# Fitting an antibody Fv to an ABM domain

How can a binder cover greasy side chains while satisfying the charges and backbone groups beside them? That is the problem at this site on an ABM domain-containing protein from Chloroflexota, where helices meet strands.

Target: MYSRVISVYAKPGRLEDVKQLIEKSIMPAARRYAGFHYWCQMSSPETNKMMSITLWGNESDMNAFGNKELAQIMTQLQLLIEVDTLAMETFHVDLAADAIPAMIVDQISDAILVSA

Starting Fv: VH: EVQLQESGPSLVKPSQTLSLTCSVTGDSITSRDWSWIRKFPGNKLEYMGYISSSGSTYYHPSLKSRISITRDTSKNQHYLQLSSVTTEDTATYYCANRELVYWGEGTLVTVSA VL: DIVLTQSPATLSVTPGDSVSLSCRASQSIEISLHWYQQKSHESPRLLIKYATLHNSGIPSRFSGSGSGTDFTLSINSVETEDFGMYFCQQSATPNYTFGGGTKLEIK

Modelled complex:
């Protein structure tokens, strides 16, 4: 399993615009990739720092998403972000665990068992 | 505005340790990751490694046995040490932030007997 | 390591010409490709980040394109201050690598 982690600062006053661009334009596109598992979008409103964590079942789909969807959004994104702060990293996922069910359990894969 | 400046000796003898200082102004060194890069004669650039905001380090595998990147947060400086140098380590050395947006002016280090 | 191959090694042009510089990666790096200019006795200057994004203060005559393995830096109407070396650099892995450079020189 693979992860891409992206960090950036939004321009002053543009944090919500970046969030909307992600939610509206690129997050739905990730769902069309069979290898897509999870997207966590985070921000620090006090500093305008944003982070995205995406999880992928295979490197091929993560790369295809990067080659197409990340490439397509960059023109719009550059108007909203501090480009010099943009950083992207890819990781191999060594360990992952799910929480015991909460309000979002129906969005997690079937049959999750927690062993003590 | 972030500014970086390298300093250190311009001549080092083979087998000695090359030691360079990067002085940072315009930001705290604990707020960013900081890198060292070198440019060999013939325009070949090599990424050497970084020190993170938390003090953890990453080193290029070919240098891992010889390189050390450290910092002094009270002086807002970070440092490069490269041990057991040879003439093949002759290069212009740059410090930069990890994303390679802000660069120092560079300092030529010649390794010669 | 990810190898970046730049071509051509040298471009000789007249001011006002438009040019394209190529960078080819040995494996897919998605959009994690960056372009730098370095003039004699200067440090590298970031032009384009993540294949297409202009760094602050970079003239609009510079543009980047590509994704995956093939990337291009274009300069529309080269100006006299544009002559120098151009390098690509990848950040897809922690072991950043650079291309061998393209020298842009006056014809």
């Amino acid at each position: 399993m693979y992860s891409r982690v992206i960090s950036v600062y939004a321009k002053p006053g543009r944090l919500e615009d970046v969030k909307q661009l992600i939610e509206k334009s690129i997050m739905p596109a990730a769902r069309r990739y069979a290898g897509f598992h999870y997207w966590c979008q985070m921000s620090s409103p006090e500093t305008n720092k944003m982070m995205s964590i995406t999880l992928w079942g295979n490197e091929s789909d993560m790369n295809a998403f990067g080659n197409k969807e990340l490439a397509q959004i960059m023109t719009q994104l550059q108007l909203l972000i501090e480009v010099d702060t943009l950083a992207m990293e890819t990781f191999h996922v060594d360990l992952a665990a799910d929480a015991i069910p909460a309000m979002i359990v129906d969005q997690i894969s079937d049959a999750i068992l927690v062993s003590a | 505005e972030v500014q970086l400046q390298e300093s250190g000796p311009s001549l080092v003898k083979p087998s000695q340790t090359l030691s360079l200082t990067c002085s940072v102004t315009g930001d705290s060194i604990t707020s960013r990751d900081w890198s060292w890069i070198r440019k060999f004669p013939g325009n070949k650039l090599e990424y050497m490694g970084y020190i993170s905001s938390s003090g953890s380090t990453y080193y290029h595998p070919s240098l891992k046995s010889r390189i050390s990147i450290t910092r002094d947060t009270s002086k807002n400086q970070h440092y490069l040490q490269l041990s057991s140098v040879t003439t093949e380590d002759t290069a212009t050395y740059y410090c930069a932030n990890r994303e390679l947006v802000y660069w120092g002016e560079g300092t030529l280090v010649t390794v010669s007997a | 390591d990810i190898v970046l191959t730049q071509s051509p090694a040298t471009l000789s042009v007249t001011p006002g010409d438009s040019v394209s510089l190529s960078c080819r990666a040995s494996q897919s790096i998605e959009i994690s490709l960056h372009w730098y200019q370095q003039k004699s006795h200067e440090s590298p200057r970031l032009l384009i980040k993540y294949a297409t994004l202009h760094n602050s203060g970079i003239p609009s005559r510079f543009s980047g394109s590509g994704s995956g393995t093939d990337f291009t830096l274009s300069i529309n109407s080269v100006e006299t201050e544009d002559f120098g070396m151009y390098f690509c650099q990848q950040s897809a892995t922690p072991n950043y690598t650079f291309g061998g450079g393209t020298k842009l020189e006056i014809k």

All structures and binding outcomes here come from computation, and none has been measured. HC and LC mark the binder's heavy and light chains, each numbered sequentially. Every trial mutates the parent, the best design so far, and is compared with it.

## Trial 1: LC H54I

LC H54, in CDR-L2, hydrogen-bonds through its backbone to target Q78. What does isoleucine do here?

Prediction: The effect is positive, and the mutation is kept. The backbone bond persists, while LC K49 loses its bond to the target V83 backbone. These contacts do not explain the gain.

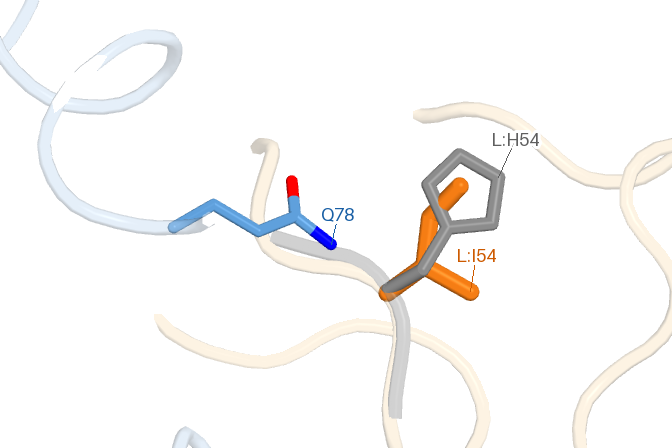
LC H54I beside target Q78, with the old side chain gray, the new one orange and the target blue. The close-ups each come from a single predicted structure, whose polar contacts are dashed; the description keeps to bonds found in a majority of the models.

## Trial 2: LC N55R

LC N55 only grazes target D84. How does arginine compare?

Prediction: It stabilizes the modelled complex and joins the parent. The long, positive side chain lies against D84 and forms a salt bridge, probably the source of the gain. HC V101 also meets D84, and LC K49 recovers its V83 bond, although LC S28 loses its bond to target N67.

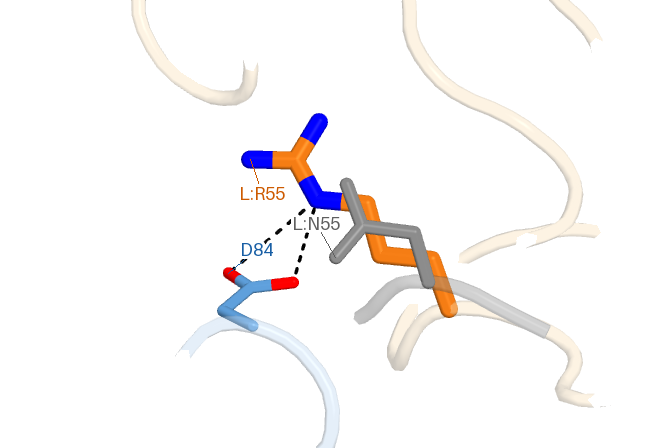
LC N55R beside target D84.

## Trial 3: HC T30S

HC T30, in CDR-H1, has no lasting target contact. Does its methyl group matter?

Prediction: The effect is neutral, so the parent stays. Serine makes no lasting contact either.

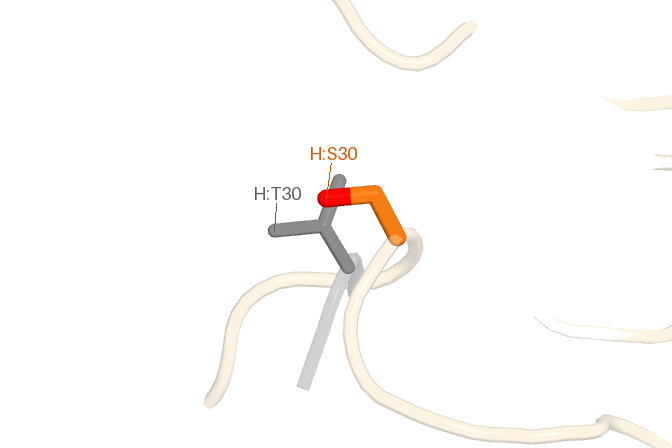
HC T30S, with no target residue near enough to draw.

## Trial 4: LC I54L

LC I54 holds target Q78 by a backbone hydrogen bond. What happens with its isomer, leucine?

Prediction: Computed stability is essentially unchanged, and isoleucine remains. The bond survives, as suits a main-chain interaction.

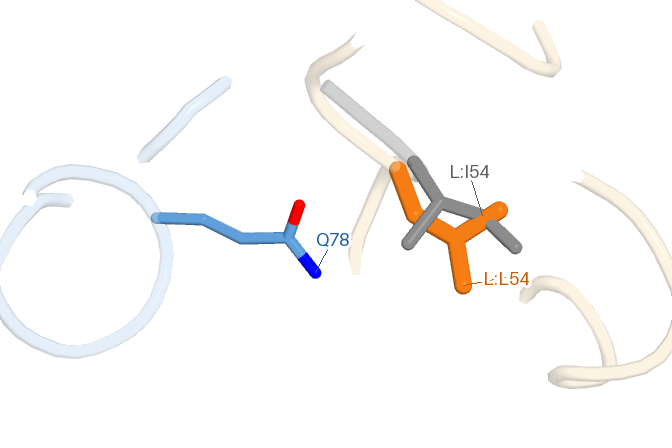
LC I54L beside target Q78.

## Trial 5: HC R98Y + LC Y50W + LC T52V

HC R98 forms a salt bridge with target E89. LC Y50 covers target L86, A87 and M88 and hydrogen-bonds to the M88 backbone, while LC T52 skims target M74 and Q78. How does a more hydrophobic trio fare?

Prediction: The effect is negative, and the set is dropped. Tryptophan covers the same patch but bonds to the L86 backbone, valine meets target M74 and T75, and LC E30 pairs with target R4. However, the E89 bridge disappears, and LC K49 loses its hold on target V83 and D84. These losses may outweigh the additions, though no mutation is isolated.

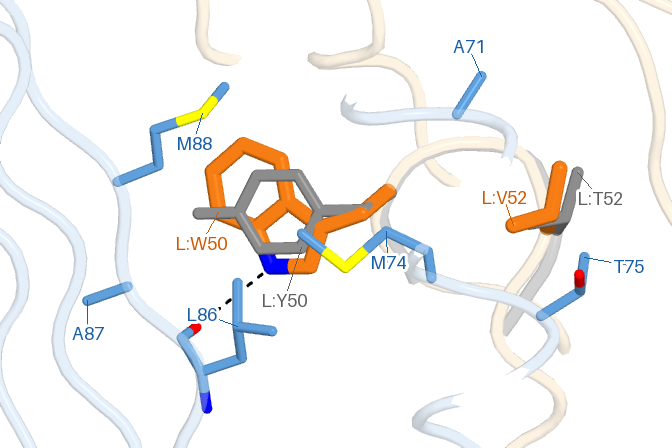
LC Y50W + LC T52V near target A71, M74, T75, L86, A87 and M88.

## Trial 6: LC Y50E

LC Y50 lays its ring over target L86 through M88. What follows if glutamate replaces it?

Prediction: The complex is predicted to be strongly destabilized, so tyrosine stays. Glutamate reaches L86 and M88 but loses the A87 contact and the M88 backbone bond. A carboxylate probably suits this nonpolar patch poorly.

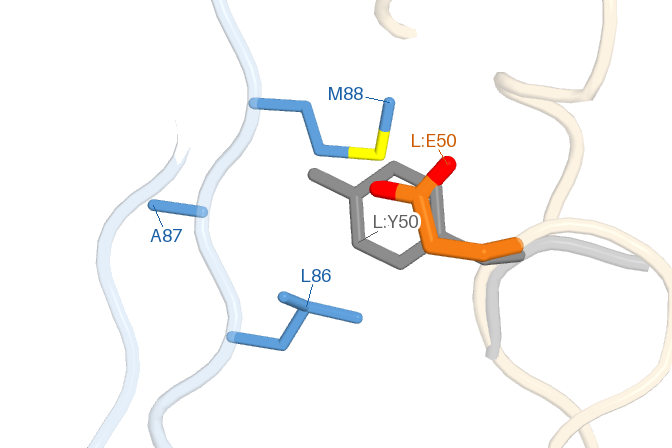
LC Y50E near target L86, A87 and M88.

## Trial 7: LC L53P + LC I54N + LC R55H

LC L53 nestles among target M74, Q78 and V83, LC I54 bonds to Q78, and LC R55 pairs with target D84. What does rewriting all three do?

Prediction: The effect is strongly negative, and the parent stands. Proline keeps leucine's neighbors, but asparagine loses Q78, and histidine offers D84 a hydrogen bond in place of the salt bridge. LC K49 also loses its bonds to the V83 and D84 backbone. The cost may be shared.

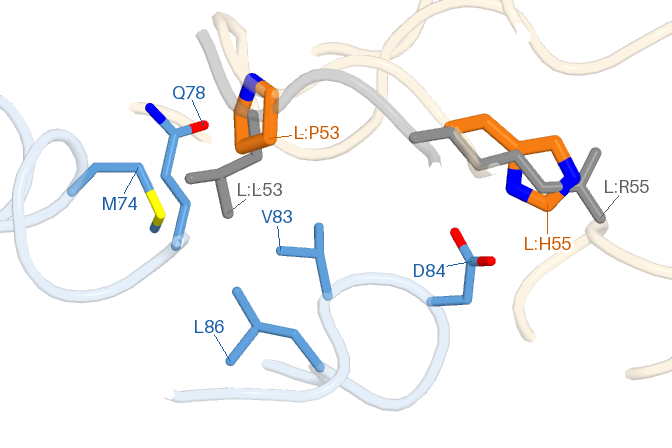
LC L53P + LC R55H near target M74, Q78, V83, D84 and L86.

## Trial 8: LC L53V

LC L53 touches target M74, Q78 and V83. How does the shorter valine compare?

Prediction: Valine destabilizes the modelled complex and is set aside. It retains M74 and V83 but misses Q78, suggesting that it underfills the space.

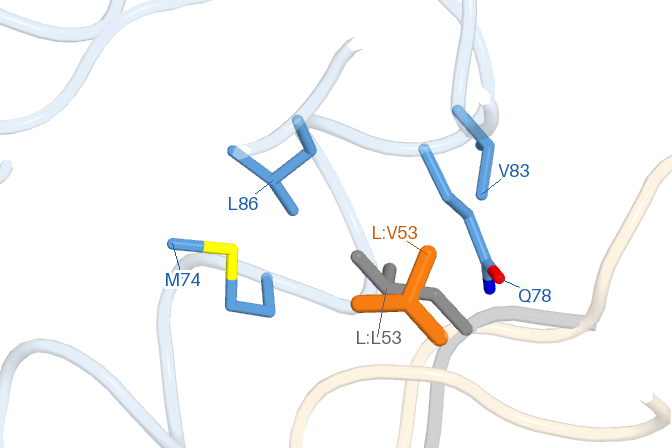
LC L53V near target M74, Q78, V83 and L86.

## Trial 9: LC L53F

What if that same leucine, among target M74, Q78 and V83, becomes the larger phenylalanine?

Prediction: A large negative effect leaves leucine in place. The ring contacts target L77, I81 and L86 instead, while LC E30 and I31 lose target G66 and A71, respectively. Its bulk seems to shift the fit.

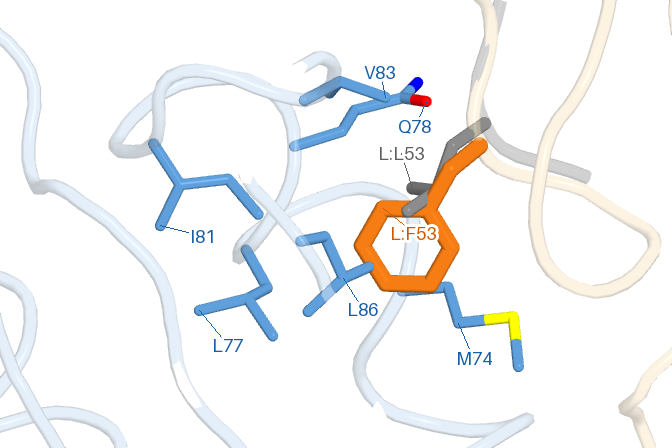
LC L53F near target M74, L77, Q78, I81, V83 and L86.

## Trial 10: HC V101K

HC V101, in CDR-H3, rests against target D84. What does lysine do beside this acid?

Prediction: It is predicted to destabilize the complex greatly and is discarded. Lysine keeps the contact and adds a salt bridge, so contacts alone do not explain the loss. Perhaps desolvating another positive charge costs too much when LC R55 already pairs with D84.

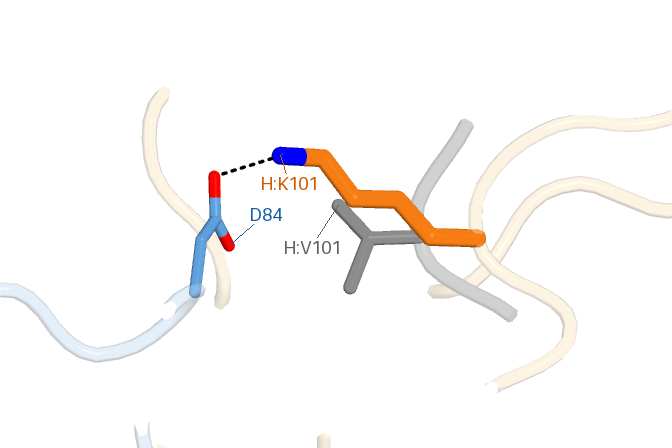
HC V101K beside target D84.

## Trial 11: HC Y58N + LC T52Y + LC I54L

HC Y58 has no stable target contact, LC T52 brushes target M74 and Q78, and LC I54 bonds to Q78. What is the combined effect of these mutations?

Prediction: It is positive, and all three enter the parent. The new tyrosine lies against target A71 and M74, leucine preserves the backbone bond, and asparagine makes no lasting contact. Since LC I54L alone is neutral, added helix coverage is a plausible cause, but HC Y58N could also contribute.

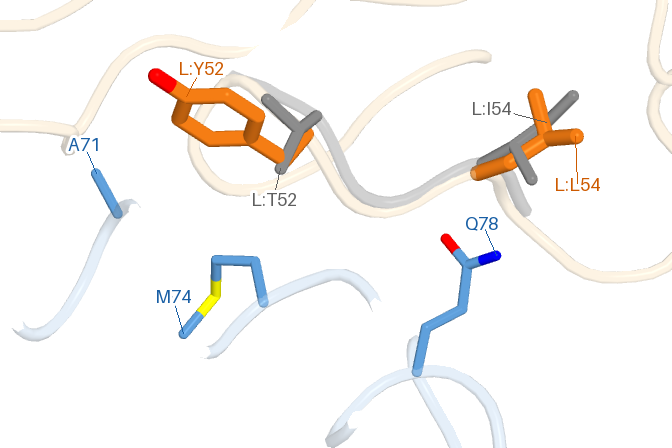
LC T52Y + LC I54L near target A71, M74 and Q78.

## Trial 12: LC L53E

LC L53 still sits among target M74, Q78 and V83. How does an acid fare there?

Prediction: The effect is sharply negative, and the mutation is rejected. No reliable bound arrangement emerges, so new contacts cannot be assigned. Burying a charge among largely nonpolar neighbors is the likely difficulty.

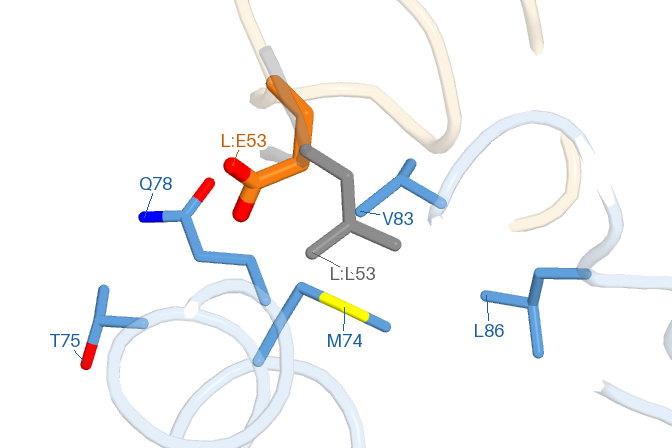
LC L53E near target M74, T75, Q78, V83 and L86.

## Trial 13: LC Y50T + LC L54K + LC R55P

LC Y50 covers target L86 through M88, LC L54 bonds to target Q78, and LC R55 pairs with target D84. What comes of replacing them together?

Prediction: Severe destabilization is expected, so the parent remains. The binding geometry becomes too uncertain to interpret. Removing both the ring and the arginine may be responsible, but the mutations cannot be separated.

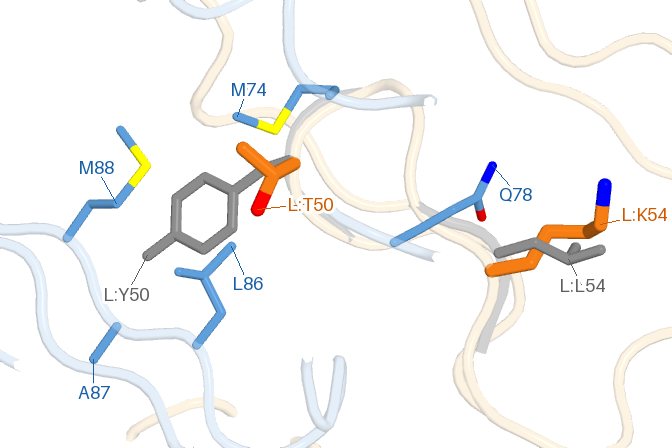
LC Y50T + LC L54K near target M74, Q78, L86, A87 and M88.

## Trial 14: HC R98K

HC R98 pairs with target E89. Does the kind of positive side chain matter?

Prediction: The effect is about nil, and arginine is retained. Lysine preserves the salt bridge, suggesting that either cation serves.

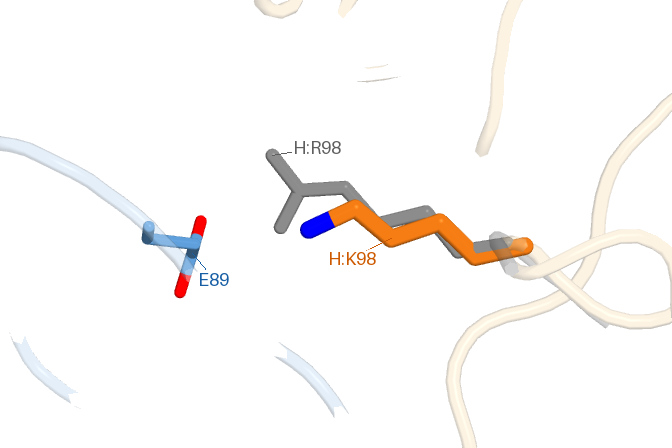
HC R98K beside target E89.

## Trial 15: HC E99N + LC Y52T + LC L54H

HC E99 grazes target A87, LC Y52 covers target A71 and M74, and LC L54 bonds to target Q78. What happens when the first becomes asparagine and the others revert?

Prediction: This set destabilizes the modelled complex and is not adopted. Asparagine still grazes A87 and histidine keeps the backbone bond, but threonine only skims M74 and Q78. Reduced helix coverage may contribute, as may restoring the histidine disfavored in trial 1.

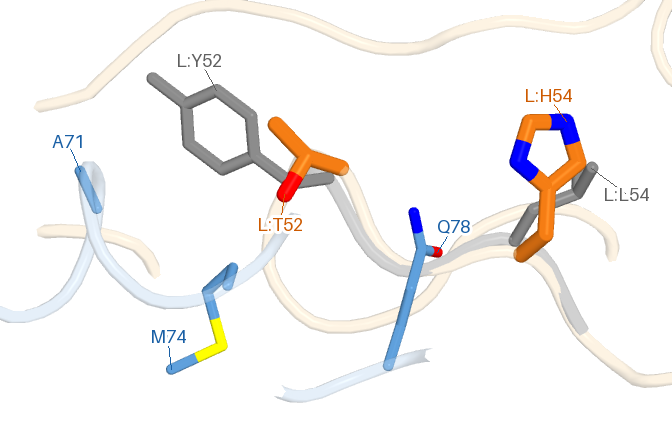
LC Y52T + LC L54H near target A71, M74 and Q78.

## Trial 16: HC V101N + LC E30S + LC Y50N

HC V101 touches target D84, LC E30 contacts target N63 and G66 and hydrogen-bonds to N63, and LC Y50 covers target L86 through M88. How do neutral polar replacements compare?

Prediction: Their effect is strongly negative, and none is kept. HC N101 scarcely reaches D84, LC S30 gives up N63 and bonds to the G66 backbone, and LC N50 loses A87 and the M88 bond. That last loss echoes trial 6, though all three mutations may matter.

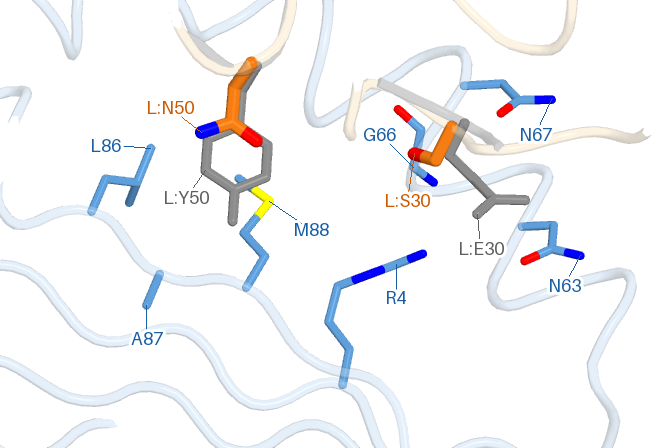
LC E30S + LC Y50N near target R4, N63, G66, N67, L86, A87 and M88.

## What this target wants

The best design comes from trial 11. It carries HC Y58N + LC T52Y + LC H54L + LC N55R relative to the start and is predicted to form a far more stable complex, with a confidently modelled interface.

Final Fv: VH: EVQLQESGPSLVKPSQTLSLTCSVTGDSITSRDWSWIRKFPGNKLEYMGYISSSGSTNYHPSLKSRISITRDTSKNQHYLQLSSVTTEDTATYYCANRELVYWGEGTLVTVSA VL: DIVLTQSPATLSVTPGDSVSLSCRASQSIEISLHWYQQKSHESPRLLIKYAYLLRSGIPSRFSGSGSGTDFTLSINSVETEDFGMYFCQQSATPNYTFGGGTKLEIK

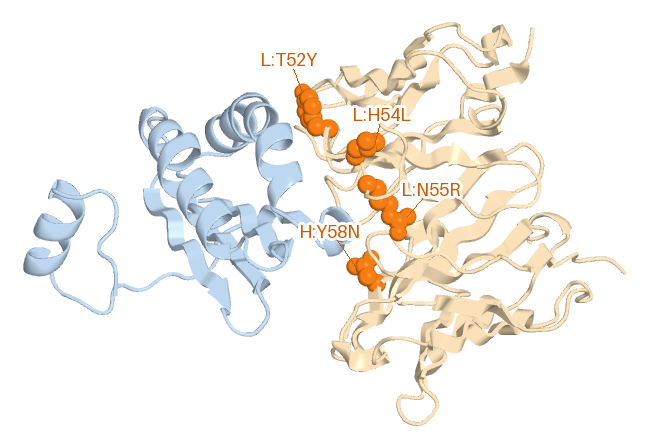
The final complex, with the target pale blue, the binder pale orange and side chains that differ from the start as orange spheres.

The predictions favor an interface centered on CDR-L2: tyrosine at LC 50 over target L86 through M88, leucine at LC 53 among target M74, Q78 and V83, isoleucine or leucine at LC 54, and arginine at LC 55 facing target D84. Tyrosine at LC 52 probably helps cover the helix, and arginine or lysine at HC 98 suits target E89. LC I31, K49, S67 and G68 also contact the target but are never varied.

The predictions disfavor acids at LC 50 or 53, either valine or phenylalanine at LC 53, and lysine in place of valine at HC 101, even though it adds a salt bridge.